Substitutions in a nanobody directed against bacterial S23 ribosomal protein

The target is the bacterial S23 ribosomal protein.

Target sequence: MVENKFNFEDLRVYQLVLELVDRIYELTKNWPREEVFGLTNQLRRAIVSILLNIAEGSSRTKKDFKHFLDLARGSLYECIACLQVALNQKYLSREEYQELYSRLQTVSKMISALKRSIK

Starting nanobody (VHH) sequence: QVQLVETGGGLVQPGGSLRLSCTASGFTLSYHIMNWVRQAPGKGLEWLSGILPSSGRASYADSVKGRFTISRDNAKNTLYLQMNSLQPDDTAVYFCARPSPESLRIDDYIFDYWGQGTQVTVSS

Structure prediction before any mutation:
Amino acid sequence: MVENKFNFEDLRVYQLVLELVDRIYELTKNWPREEVFGLTNQLRRAIVSILLNIAEGSSRTKKDFKHFLDLARGSLYECIACLQVALNQKYLSREEYQELYSRLQTVSKMISALKRSIK
Amino acid sequence: QVQLVETGGGLVQPGGSLRLSCTASGFTLSYHIMNWVRQAPGKGLEWLSGILPSSGRASYADSVKGRFTISRDNAKNTLYLQMNSLQPDDTAVYFCARPSPESLRIDDYIFDYWGQGTQVTVSS
Repeated sequence: MVENKFNFEDLRVYQLVLELVDRIYELTKNWPREEVFGLTNQLRRAIVSILLNIAEGSSRTKKDFKHFLDLARGSLYECIACLQVALNQKYLSREEYQELYSRLQTVSKMISALKRSIK
Repeated sequence: QVQLVETGGGLVQPGGSLRLSCTASGFTLSYHIMNWVRQAPGKGLEWLSGILPSSGRASYADSVKGRFTISRDNAKNTLYLQMNSLQPDDTAVYFCARPSPESLRIDDYIFDYWGQGTQVTVSS
């Protein structure tokens, strides 16, 4: 059996965001039904957008990749804002919020490191 | 203050098994990618295995795939490496390590925190 992975699959940041997608989908499963097309939808789209921007950017020129990494950071900031709203509405515990905040901070540092690595 | 402490090394005959442990303090182990690496006498670092935060999805170097198993106990904040079918070439100091944000690939060798290491010796 012969198998090649796409180049973005070996990026540590891609794998960490993929794990965060699963975690956010798990946590938001039990959010109020009125949020299905509101905050739940917004947060799920934002975390997936980080992943998609990294993947798409990796297929492009070096200049374009840097731009897509900037877009990924924008989506990361959107996730933080959504999580703060969720915390204030008591959809998240403070412990759950602190977990996601810490993991997103790590992703933000890794986006910066990846961007710096592109020459 | 972050600390990692490895235990479980020792002398074992070829074909034998060992289980290494790495206990973390100062951070939540399950929020990070965690790795096992080794350094054989006179050699550089070799990445062996990594485990992802939430899923516990593991990856392995070809040299150890099928023989080594990485795992994690979140309640004990402890990482494990089960090593089976050990051979003389597996003789090394084994470290658990947390990758730096500068470590761009999943099998990269840039780490911001290390344990003290535990010696594994495979000999007749």

Every binding outcome here is computed from a predicted structure, and none is measured.

1. In silico, S103Y should lower affinity for the target. In the starting design, Ser103 of CDR3 hydrogen-bonds to target Arg12 through both backbone and side chain. The tyrosine mutant cannot be placed reliably on the target, so its contacts are unknown, although a bulky ring plausibly does not fit where serine does. The starting design remains the template, meaning the best design so far and the parent of the next mutant.

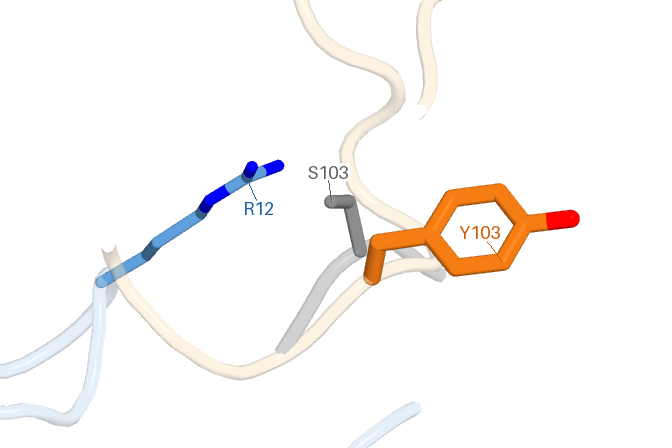
S103Y beside target Arg12, with the old side chain in gray, the new one in orange and the target in blue. In every panel, a dashed line is a polar contact in that particular model; some don't hold up in repeat predictions, and the text doesn't count them.

2. The predicted status of S55R is one of affinity retained from the template. Ser55 in CDR2 makes backbone and side-chain hydrogen bonds to target Glu19. The longer arginine gives these up and forms a salt bridge with target Asp22. One polar interaction appears to compensate for another on this acidic stretch of helix, and the template keeps its serine.

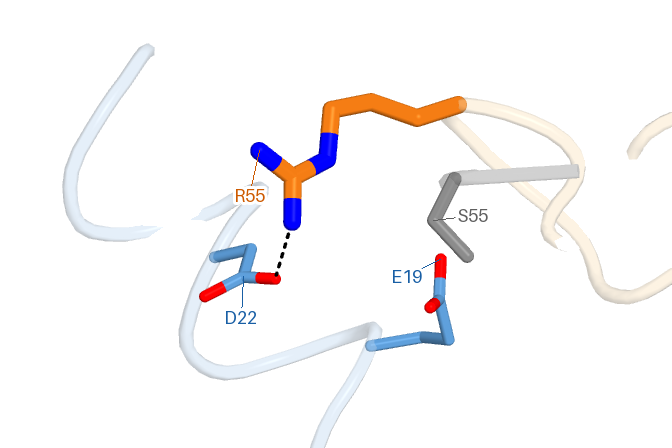
S55R with target Glu19 and Asp22.

3. According to the structural model, L52F increases binding to the target. Leu52 in CDR2 rests against target Glu19, whereas phenylalanine also reaches target Gln15, one helical turn away. The broad ring probably covers the aliphatic portions of these polar side chains more fully than leucine can. This mutant becomes the template.

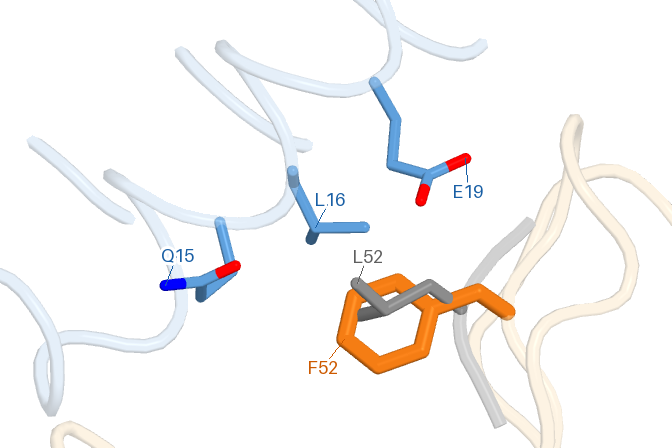
L52F with target Gln15, Leu16 and Glu19.

4. With P53N/L104D/I106D present, the binder's hold on the target is expected to loosen greatly. In the template, Pro53 of CDR2 lies against target Leu16. In CDR3, Leu104 meets target Ala113 and Leu114, Ile106 meets target Asp10, and their backbones bond to those of target Arg12 and Asp10, respectively. The mutant yields no dependable bound structure. Carboxylates beside a nonpolar patch and an acidic residue are likely to be unfavorable, but the loss cannot be assigned to any one substitution. None is kept.

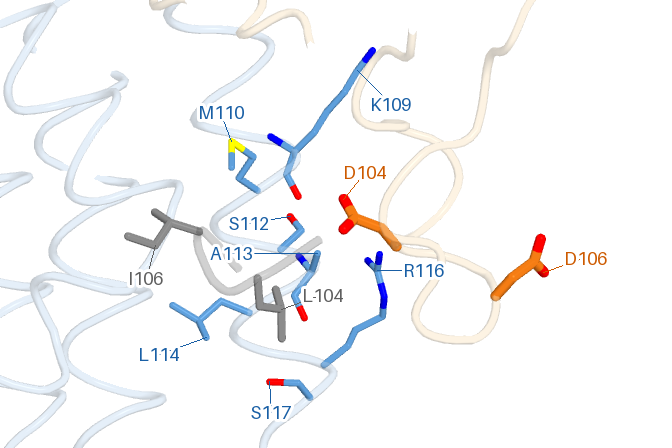
L104D and I106D laid onto the template's pose, with target residues including Met110, Ala113, Leu114 and Arg116.

5. Against the target, the S54R mutant is predicted to perform on par with the template. Ser54 in CDR2 hydrogen-bonds to target Arg103. Arginine instead lies along target Arg23 and Glu99, forming a salt bridge with the glutamate while bringing its positive charge close to that of Arg23. Elsewhere, binder Tyr31 loses contact with target Arg103, and binder Ser103 loses a hydrogen bond to target Arg12. The gains and losses seem to cancel, and the template is unchanged.

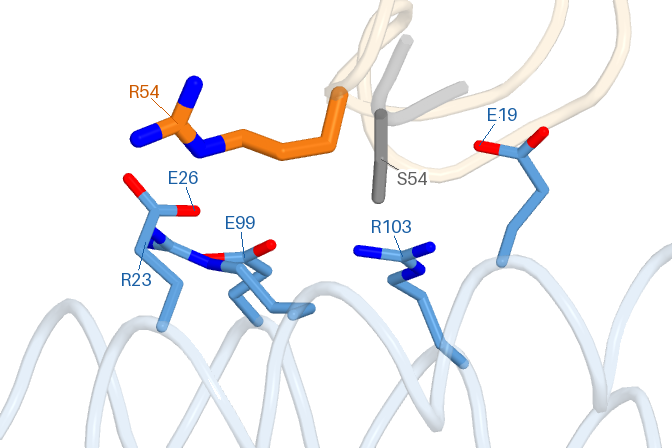
S54R with target Glu19, Arg23, Glu26, Glu99 and Arg103.

6. In silico, S103L should weaken binding. Leucine still touches target Arg12, but the hydrogen bonds made by Ser103 disappear, and a new contact between binder Ile106 and target Gln15 does not make up the difference. Together with the tyrosine mutant, this suggests that the position needs a small hydrogen-bonding residue more than additional nonpolar surface. Ser103 is retained.

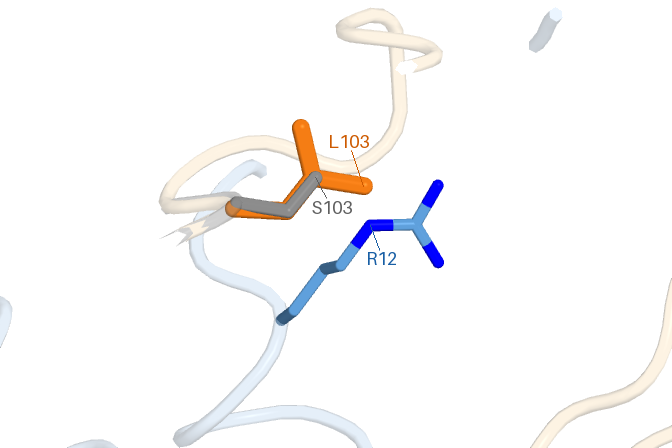
S103L beside target Arg12.

7. For L104F/R105L/D107E, computed affinity is diminished relative to the template. All three positions lie in CDR3. Phe104 preserves the contacts of leucine and adds target Ser117. Leu105 keeps the contact with target Asp10 and the backbone bond to target Arg12, but lacks the arginine's packing against target Leu11 and its hydrogen bond to the backbone of target Asn7. Asp107 only grazes target Arg12, and Glu107 finds no stable partner. Binder Ile106 again reaches target Gln15. The reduced contact at position 105 may explain the decline, although the substitutions are not separated, and all are discarded.

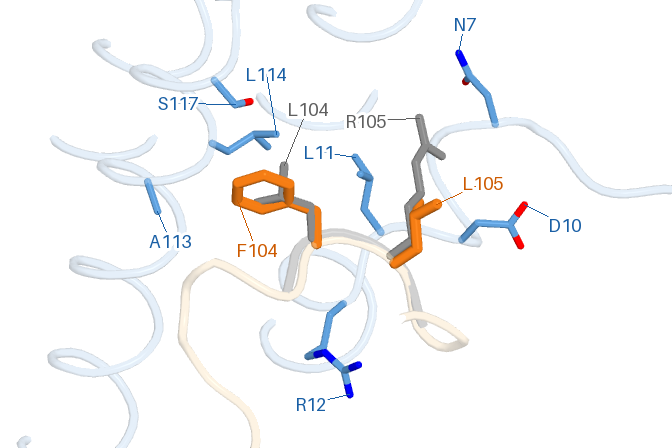
L104F and R105L with target Asn7, Asp10, Leu11, Arg12, Ala113, Leu114 and Ser117.

8. According to the structural model, Y31P decreases binding to the target. Tyr31 in CDR1 spans target Glu99, Ser102 and Arg103, while proline reaches only the last two. The aromatic side chain probably supplies useful coverage of this helix, and proline may also constrain the loop unfavorably. The template keeps Tyr31.

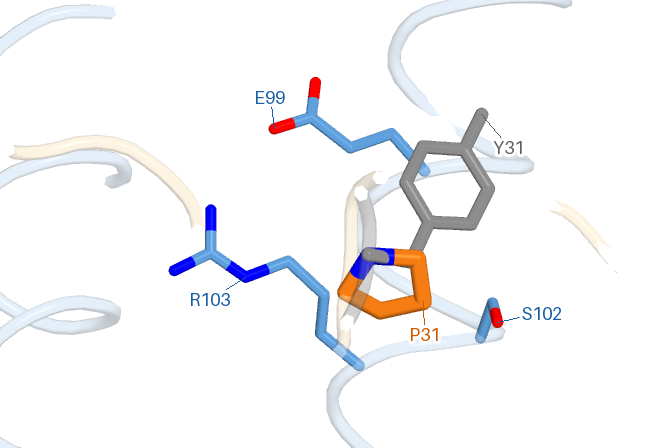
Y31P with target Glu99, Ser102 and Arg103.

9. With P101A in place, the binder's grip on the target is expected to hold. Alanine at this CDR3 position sits against target Lys109 and Met110, as proline does, and binder Ile106 gains contact with target Gln15. A small nonpolar side chain thus appears sufficient, without a particular need for the proline ring. The substitution is not carried forward.

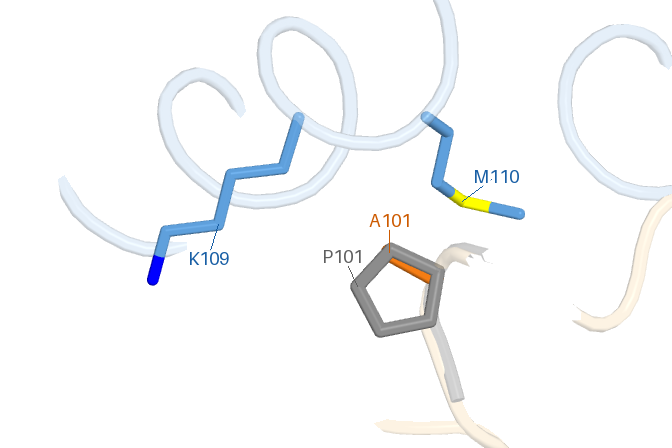
P101A with target Lys109 and Met110.

10. Against the target, the D107G mutant is modelled as performing about as well as the template. Aspartate and glycine alike make only glancing contact with target Arg12, so this CDR3 side chain seems to contribute little. The neighboring Ile106 loses its backbone hydrogen bond to target Arg12 without evident cost. The template stays as it is.

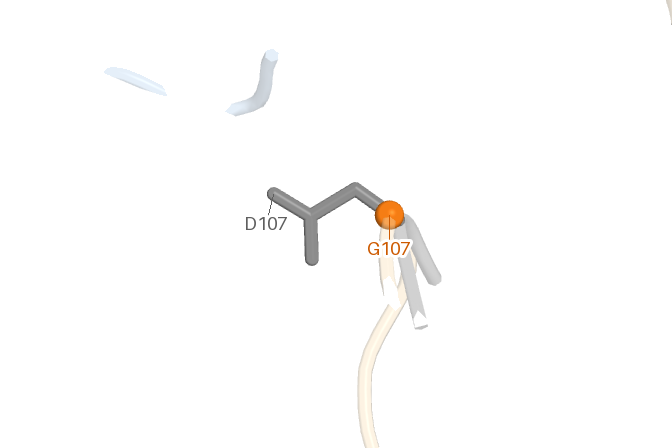
D107G, with no target residue near enough to be drawn.

11. In silico, T28I/S54V/R105W should raise affinity for the target. Position 28 in CDR1 makes no persistent contact as either residue. In CDR2, Val54 exchanges the serine's hydrogen bond to target Arg103 for packing against target Arg23, Glu99 and Arg103. In CDR3, Trp105 maintains the arginine's contacts with target Asp10, Leu11 and Arg12 but drops the bond to target Asn7. Binder Tyr31 loses contact with target Arg103. Nonpolar packing by valine, tryptophan or both is a plausible source of the gain, but no contribution is isolated. All three substitutions enter the template.

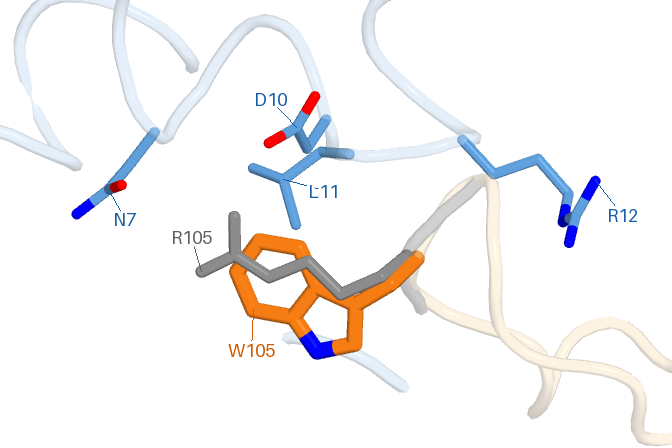
R105W with target Asn7, Asp10, Leu11 and Arg12.

12. The predicted status of S103D is one of diminished affinity. Aspartate lies against target Arg12 and forms a salt bridge with it, but the serine's backbone and side-chain hydrogen bonds are lost. Since aromatic, aliphatic and acidic replacements all fare worse, the size and bonding geometry of serine probably matter more here than complementary charge. Ser103 again stays.

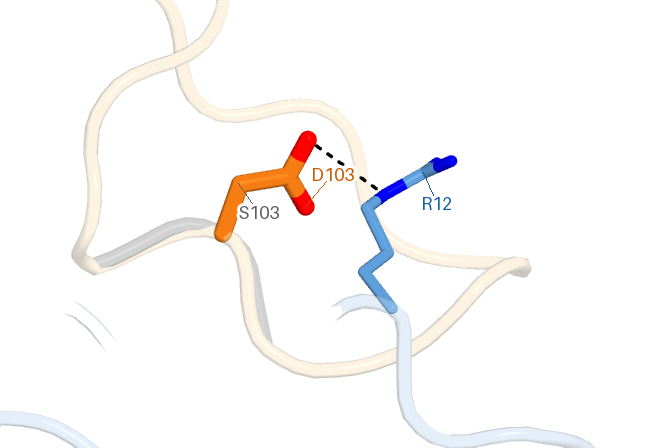
S103D beside target Arg12.

13. According to the structural model, P99I increases binding to the target. Pro99 in CDR3 has no lasting contact in the current template, whereas isoleucine packs against target Arg12. The other loops also adjust. Binder Ser30 gains a backbone hydrogen bond to target Arg103, binder Tyr31 regains contact with that residue, and binder Val54 gains a backbone bond to target Glu19 while leaving target Glu99. Binder Arg57 loses a hydrogen bond to target Gln15. The benefit may therefore reflect both local packing and a reseating of the interface. This mutant becomes the template.

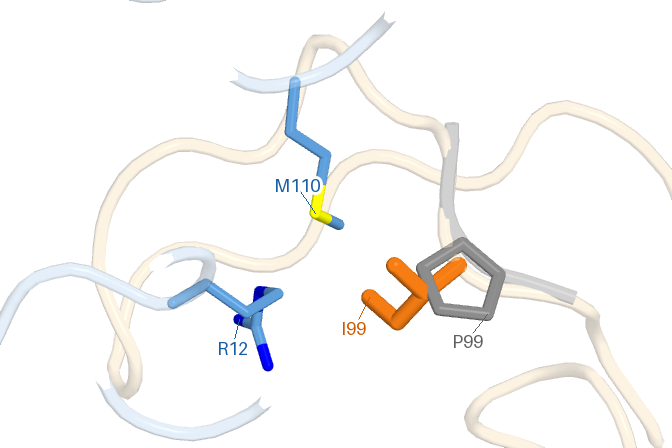
P99I with target Arg12 and Met110.

14. With F52L/I99P/W105R present, the binder's hold is predicted to loosen sharply. Each substitution restores a starting residue. Leu52 keeps target Glu19 but loses target Gln15 and Leu16, and Pro99 no longer engages target Arg12. Arg105 retains the backbone bond to target Arg12 but trades packing on target Asp10 and Leu11 for a salt bridge with Asp10. The contacts just gained by binder Ser30, Tyr31 and Val54 also vanish. The result agrees with the single substitutions at positions 52 and 99, but leaves the share of Trp105 unresolved. The template is retained.

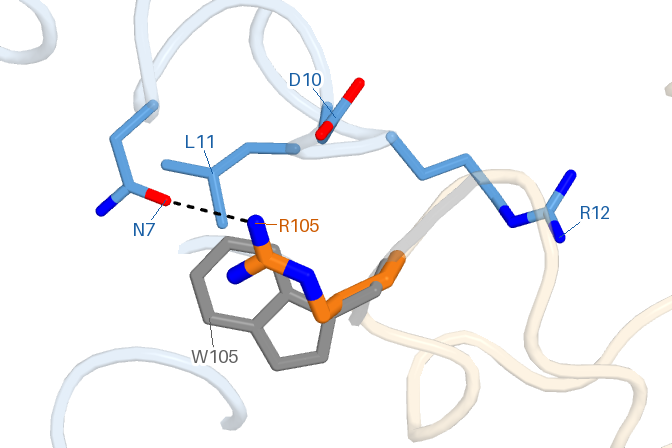
W105R with target Asn7, Asp10, Leu11 and Arg12.

15. Against the target, the Y31N/E102D/I106R mutant is predicted to perform far worse than the template. Asn31 in CDR1 touches and hydrogen-bonds to target Arg103 but no longer covers target Glu99 and Ser102. In CDR3, Asp102 preserves the salt bridge to target Arg116. Arg106 keeps the backbone bonds of isoleucine, reaches target Gln15 and forms a salt bridge with target Asp10, but loses packing on target Arg12 and approaches the like charge of target Lys5. Binder Val54 also loses its backbone bond to target Glu19 and its contact with target Arg23. Lost packing and repulsion may outweigh the new polar contacts, although no single substitution can be blamed. None is adopted.

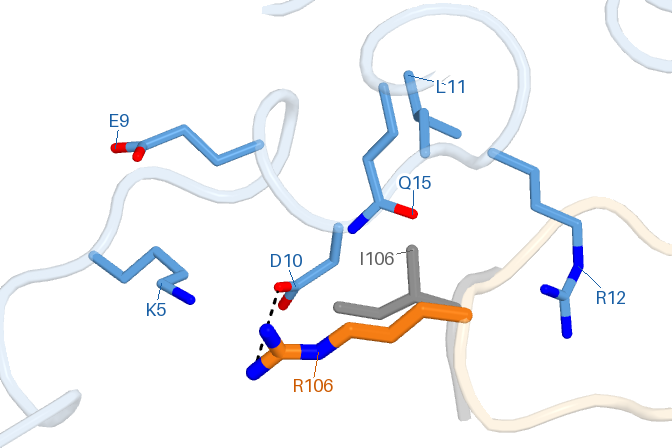
I106R with target Lys5, Glu9, Asp10, Leu11, Arg12 and Gln15.

The best design overall is mutant 13, which carries T28I/L52F/S54V/P99I/R105W. Its interface is modelled with confidence, and it is predicted to bind far better than the starting nanobody.

Final sequence: QVQLVETGGGLVQPGGSLRLSCTASGFILSYHIMNWVRQAPGKGLEWLSGIFPVSGRASYADSVKGRFTISRDNAKNTLYLQMNSLQPDDTAVYFCARISPESLWIDDYIFDYWGQGTQVTVSS

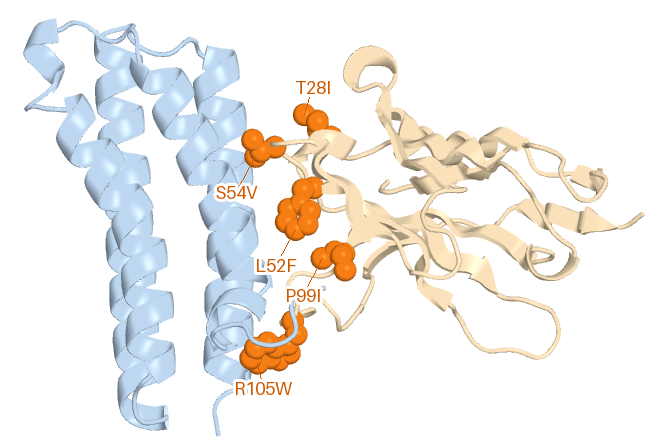
The final complex, with the target in pale blue, the binder in pale orange and the side chains that differ from the start as orange spheres.

The predictions favor a binder whose CDR3 surrounds target Arg12. Binder residues 103 to 106 and 108 make backbone hydrogen bonds with it, Ile33 and Ile99 pack against it, and Ser103 supplies a small hydroxyl side chain that none of the tested replacements matches. Around this center, the favored design places nonpolar Leu104 on target Ala113 and Leu114, Trp105 on target Asp10 and Leu11, and Ile106 on target Asp10 and Arg12, while acidic Glu102 pairs with target Arg116. The evidence for these four side chains comes only from combined substitutions.

In the other loops, the predictions favor aromatic residues that span a helical turn, with Tyr31 across target Glu99 to Arg103 and Phe52 across target Gln15 to Glu19. Binder Pro53 and Val54 add compact nonpolar contacts, and binder Ser55 and Arg57 provide polar partners for target Glu19. Binder positions 54, 55, 101 and 107 tolerate the single substitutions tested. The changes to avoid are larger residues at binder position 103, loss of the aromatic rings at 31 and 52, a return to proline at 99 and, more tentatively, charge at 104 or 106. Although this target surface is rich in charged residues, no mutant that adds a salt bridge at a substituted position improves predicted binding, whereas each improvement comes with wider packing by a nonpolar side chain.